Q: The target is the extracellular metalloprotease VDBG_01143 from Sordariomycetes, or possibly one domain of it: MLFKSLFVAAATAVGVSGHVAREAPRTFGCGTHEPSAEHVGMSKVLAAQEARVLESGNLTARATINVNVYFHVVAASQTVANGYLTDKMVTDQIAVLNRDFAPHDVAFRLAGTDRTVNTGWARDSNEIAMKRALRKGTYKDLNLYTQVSLTDNALGYAYFPTSGATSGSTTFIRDGVSIKAQTVPGGSQAGFNLGKTGTHEVGHWLGLYHTFQGGCTGSGDQVSDTPAQASFSSGCPIGRDSCPGQAGLDPIHNYMDYSDDSCYEEFTPGQDARIHSFWTTYRA

The starting design is a 68-residue minibinder: MREKLSEEERREFFEELREEFGEEFDRVRTAEDFEAFLDKNAIEVHEANPEAYLLAGPHLEDFEPYLR

Where do they meet?

A: Binder helices 3 and 4 lie against a helical stretch of the target from Ala37 to Arg52, with target loop residues Gly218, Ser219 and Gln222 nearby. All structures and outcomes here are computed, not measured.

Q: In the first trial, does the p.Ala42Glu variant bind more tightly than the start?

A: No, less tightly, by prediction. Binder Ala42 rests against target Val45, and with glutamate no reliable pose emerges. A larger, charged side chain probably suits that nonpolar contact poorly. The start remains the baseline.

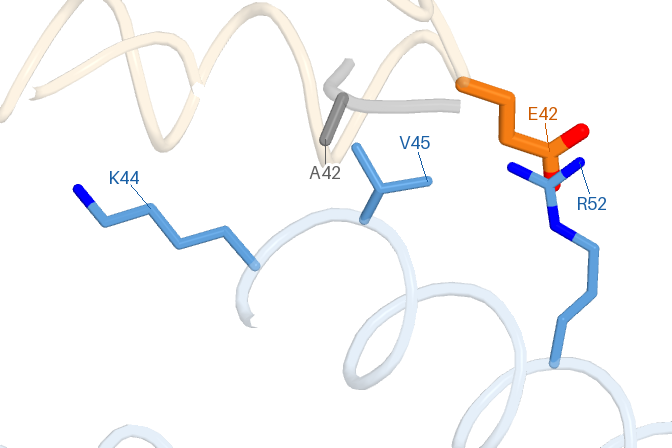
Binder p.Ala42Glu is overlaid on the baseline pose, old side chain gray and new orange, with target Lys44, Val45 and Arg52 in blue. These views use one predicted model apiece and draw its polar contacts as dashes; the description keeps to bonds found in a majority of the models.

Q: What is your best estimate for p.Asp39Asn with p.His46Asn: is binding strengthened, weakened or preserved?

A: Weakened, by this estimate, so neither is kept. Binder Asp39 forms a salt bridge with target Lys44, while binder His46 covers target Met42 and Val45. The variant cannot be placed confidently; losing the charge, the ring or both could be responsible.

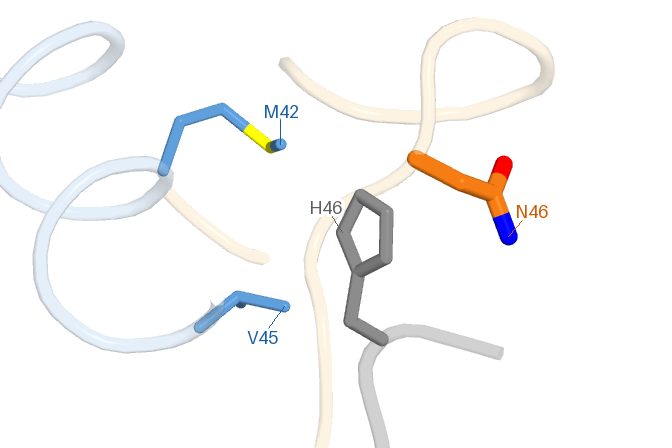
Binder p.His46Asn is overlaid on the baseline pose beside target Met42 and Val45.

Q: Would p.Asp39Ser with p.Leu54Ile compromise the binder's hold?

A: Yes, a looser hold is predicted, and the baseline stands. Serine lacks the charge for the bridge to target Lys44, and isoleucine reshapes a side chain that meets target Glu38, Gly41 and Met42. The pose is uncertain, and neither mutation can be singled out.

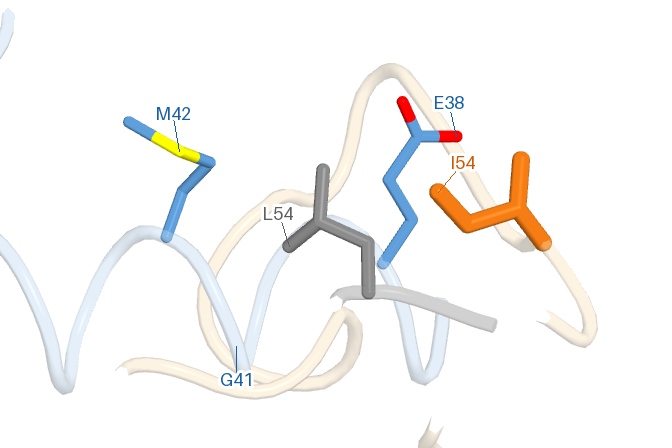
Binder p.Leu54Ile is overlaid on the baseline pose beside target Glu38, Gly41 and Met42.

Q: Does p.Met1Asn with p.Ile43His bind more tightly than the baseline?

A: No, it is modelled to bind less tightly and is dropped. Binder Met1 touches target Glu38, and binder Ile43 nestles against target Ala48, Gln49 and Arg52. Polar histidine may fit that patch poorly, but there is no dependable pose to confirm this.

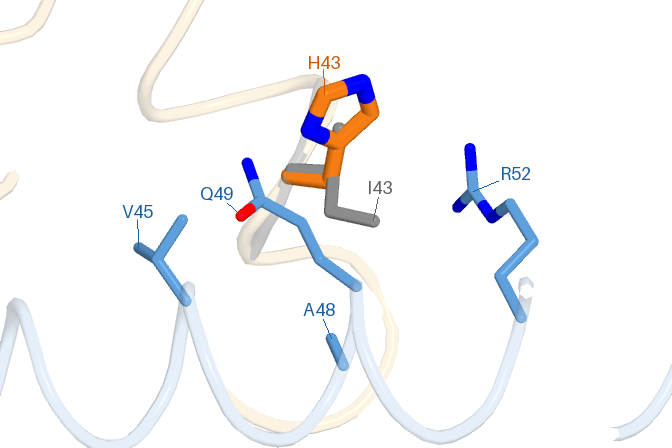
Binder p.Ile43His is overlaid on the baseline pose beside target Val45, Ala48, Gln49 and Arg52.

Q: Do p.Phe14Ile and p.Pro58Gly together strengthen, weaken or preserve binding?

A: They strengthen it greatly, by this estimate, giving a new baseline. Binder position 14 has no lasting target contact before or after, and glycine only grazes target Ala37, where proline sat snugly. Meanwhile, binder Tyr53 gains a hydrogen bond to the backbone of target Gly41. Removing proline may let helix 4 settle differently, though either mutation could contribute.

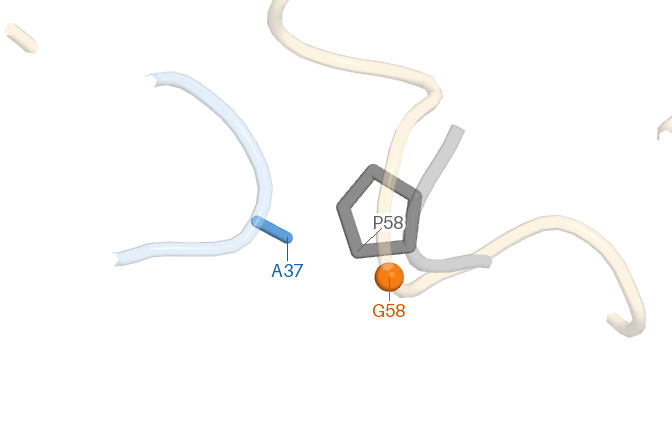
Binder p.Pro58Gly is shown beside target Ala37.

Q: Would p.Tyr53Phe loosen the hold?

A: Yes, severely, according to the prediction, so tyrosine stays. The ring still lies on target Gly41 and Val45, but without the hydroxyl the backbone hydrogen bond disappears. This particular baseline appears to depend on that bond.

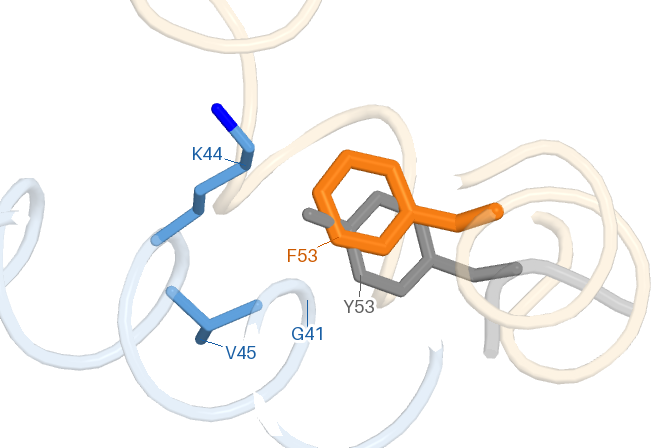
Binder p.Tyr53Phe is shown with target Gly41, Lys44 and Val45.

Q: Does p.Leu54Ser with p.Gly57Val bind more tightly than the baseline?

A: Yes, more tightly in the model, and both carry forward. Serine gives up leucine's packing and just brushes target Ala37 and Glu38. Valine reaches target Val40, Gly41 and Lys44, whereas glycine hardly met target Ala37. Binder Glu35 and Asp39 gain hydrogen bonds to target Ser219, and binder Ala42 takes over from Asp39 in packing against target Lys44. The gains plausibly outweigh the losses.

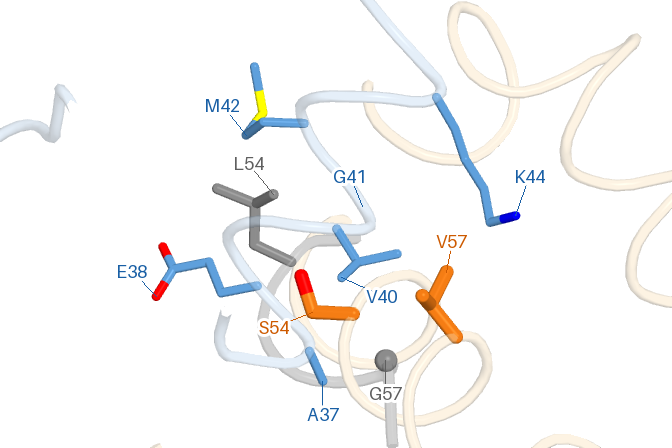
Binder p.Leu54Ser and p.Gly57Val are shown with target Ala37, Glu38, Val40, Gly41, Met42 and Lys44.

Q: What is your estimate for p.Met1Ala with p.Glu44Trp?

A: Predicted binding weakens sharply, so the baseline stands. Binder Met1 loses only a faint contact with target Glu38, but binder Glu44 loses a salt bridge with target Arg52, and tryptophan finds no stable contact. The bridge seems the likelier cause, though it is not isolated.

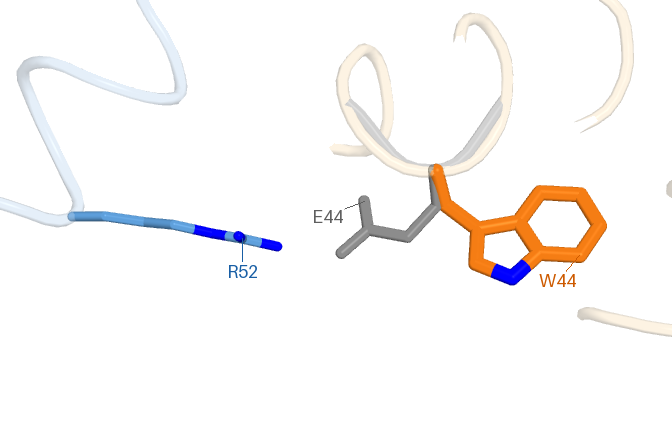
Binder p.Glu44Trp is shown beside target Arg52.

Q: Would p.Asp39Gln with p.Gly58Met compromise the hold?

A: Yes, the expected hold is far weaker, and both are discarded. Methionine leans on target Ala37, but glutamine loses aspartate's bridge to target Lys44 and hydrogen bond to target Ser219. The pose shifts, binder Glu35 loses those same links, and binder Ala42 leaves target Lys44. The charge at binder position 39 may anchor this network.

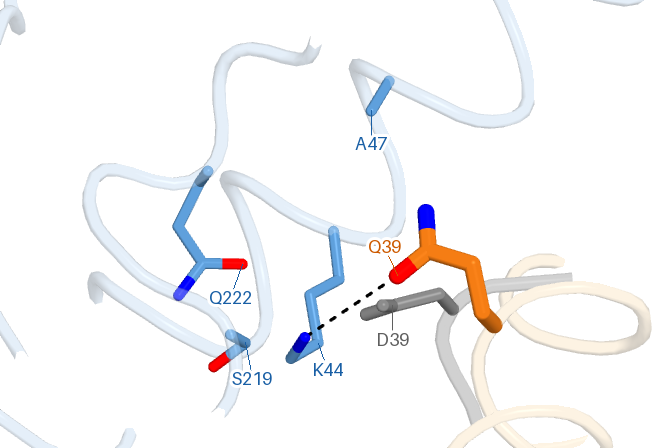
Binder p.Asp39Gln is shown with target Lys44, Ala47, Ser219 and Gln222.

Q: On the present baseline, does p.Tyr53Phe give tighter binding?

A: Yes, tighter by prediction, and it becomes the baseline. The hydrogen bond to target Gly41 is lost again, but the ring now meets target Lys44 as well as Gly41 and Val45. Only binder Ser54 and Val57 differ from the earlier trial, so they may seat the ring where extra packing outweighs the bond.

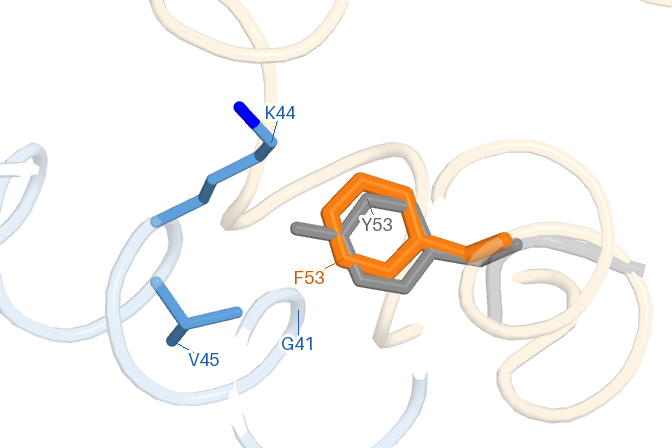
Binder p.Tyr53Phe is shown beside target Gly41, Lys44 and Val45.

Q: Does p.Ile43Gly with p.Phe53Val strengthen, weaken or preserve binding?

A: It weakens it greatly, by this estimate, and is not kept. Glycine removes the side chain facing target Ala48, Gln49 and Arg52, and valine replaces the ring spanning target Gly41, Lys44 and Val45. No trustworthy pose results, perhaps because too much nonpolar surface is gone.

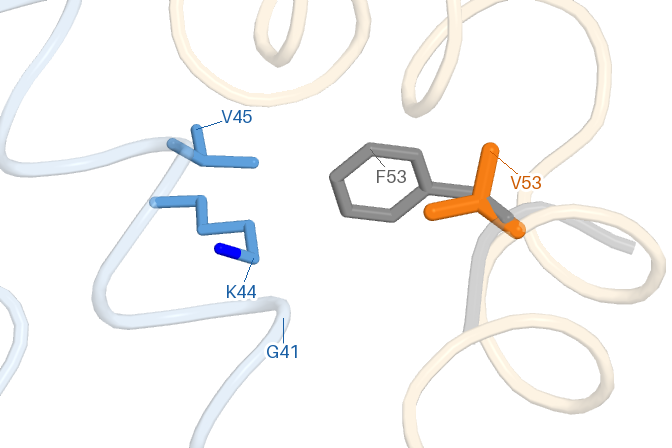
Binder p.Phe53Val is overlaid on the baseline pose beside target Gly41, Lys44 and Val45.

Q: Would p.Glu35Ser with p.Ser54Tyr compromise the hold?

A: Yes, the computed hold loosens, leaving the baseline unchanged. Tyrosine extends contact from target Glu38 to Gly41 and Met42. However, serine at binder position 35 forfeits the bridge to target Lys44, the hydrogen bonds to target Ser219 and contact with target Gly218. The added packing apparently cannot compensate.

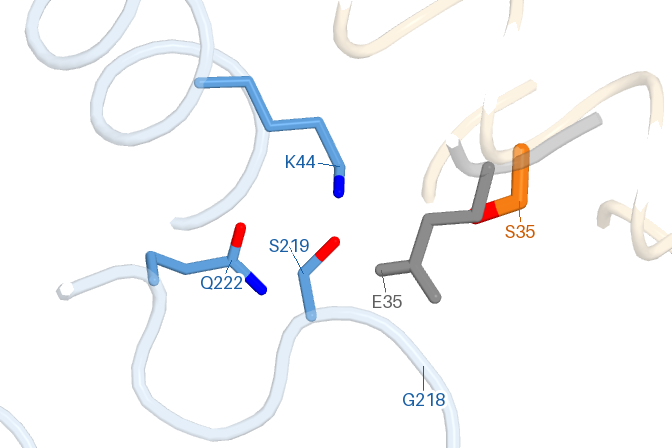
Binder p.Glu35Ser is shown with target Lys44, Gly218, Ser219 and Gln222.

Q: Does the p.Val57Asn variant bind more tightly than the baseline?

A: No, far less tightly in the model, so valine stays. Asparagine still meets target Val40 and Lys44 but trades target Gly41 for Ala37, and binder Glu35 stops packing against target Lys44. A polar amide probably suits this largely nonpolar patch poorly.

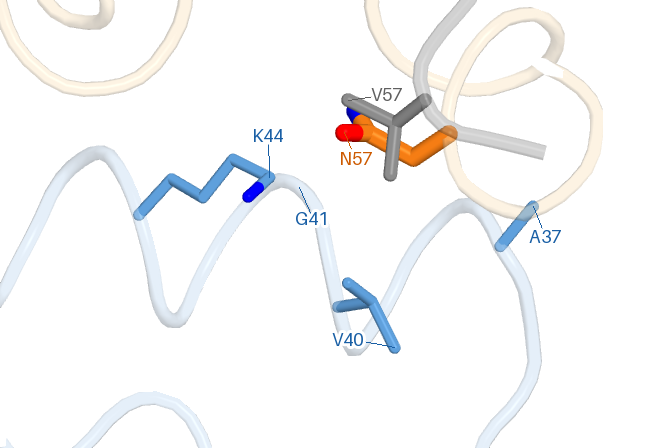
Binder p.Val57Asn is shown with target Ala37, Val40, Gly41 and Lys44.

Q: What is your best estimate for p.Tyr66Phe?

A: Binding is roughly preserved, by this estimate, and the baseline keeps tyrosine. This position lies in binder helix 5, where neither ring makes consistent contact with the target.

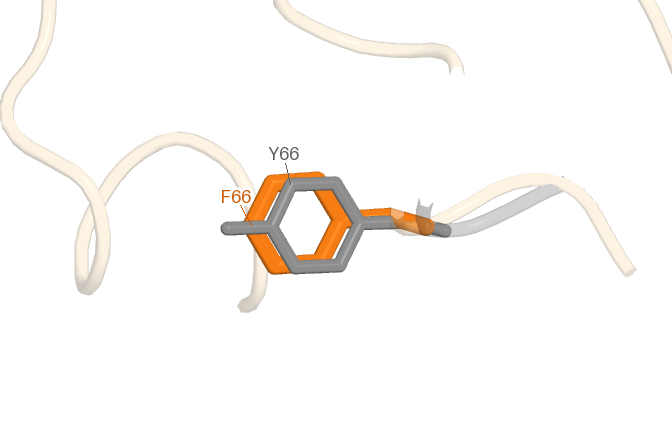
Binder p.Tyr66Phe is shown with no target residue near enough to draw.

Q: Which design is best overall?

A: The one carrying p.Phe14Ile, p.Tyr53Phe, p.Leu54Ser, p.Gly57Val and p.Pro58Gly. It has a confidently modelled interface and is predicted to bind far better than the start.

Its sequence is: MREKLSEEERREFIEELREEFGEEFDRVRTAEDFEAFLDKNAIEVHEANPEAFSLAVGHLEDFEPYLR

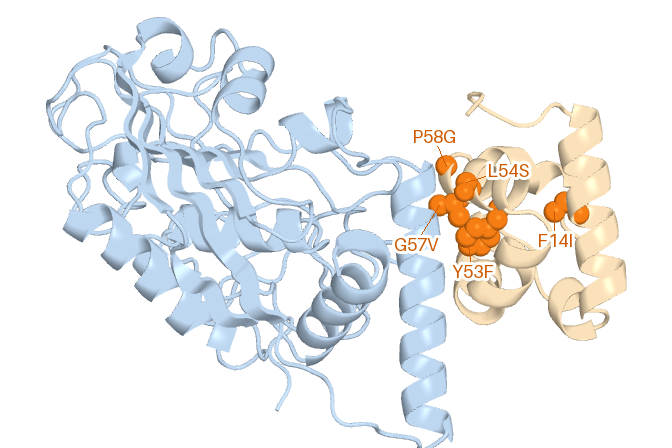
The final complex shows the target in pale blue and the binder in pale orange, with side chains that differ from the start as orange spheres.

Q: What does this target want from a binder?

A: The predictions favor acidic side chains on binder helix 3: Glu35 and Asp39 for target Lys44 and Ser219, and Glu44 for target Arg52. Alongside them, small Ala42, hydrophobic Ile43 and the His46 ring of the binder cover the target helix. Except for Ala42, these preferences are inferred from paired mutations.

On binder helix 4, they favor nonpolar Val57 and an aromatic ring at position 53, both against target Gly41, whose lack of a side chain allows a close approach. Tyrosine is preferred with binder Leu54 and Gly57, and phenylalanine with Ser54 and Val57.

They argue against neutralizing the binder's three interface acids, placing glutamate at 42 or a polar amide at 57, and shrinking 43 and 53 together.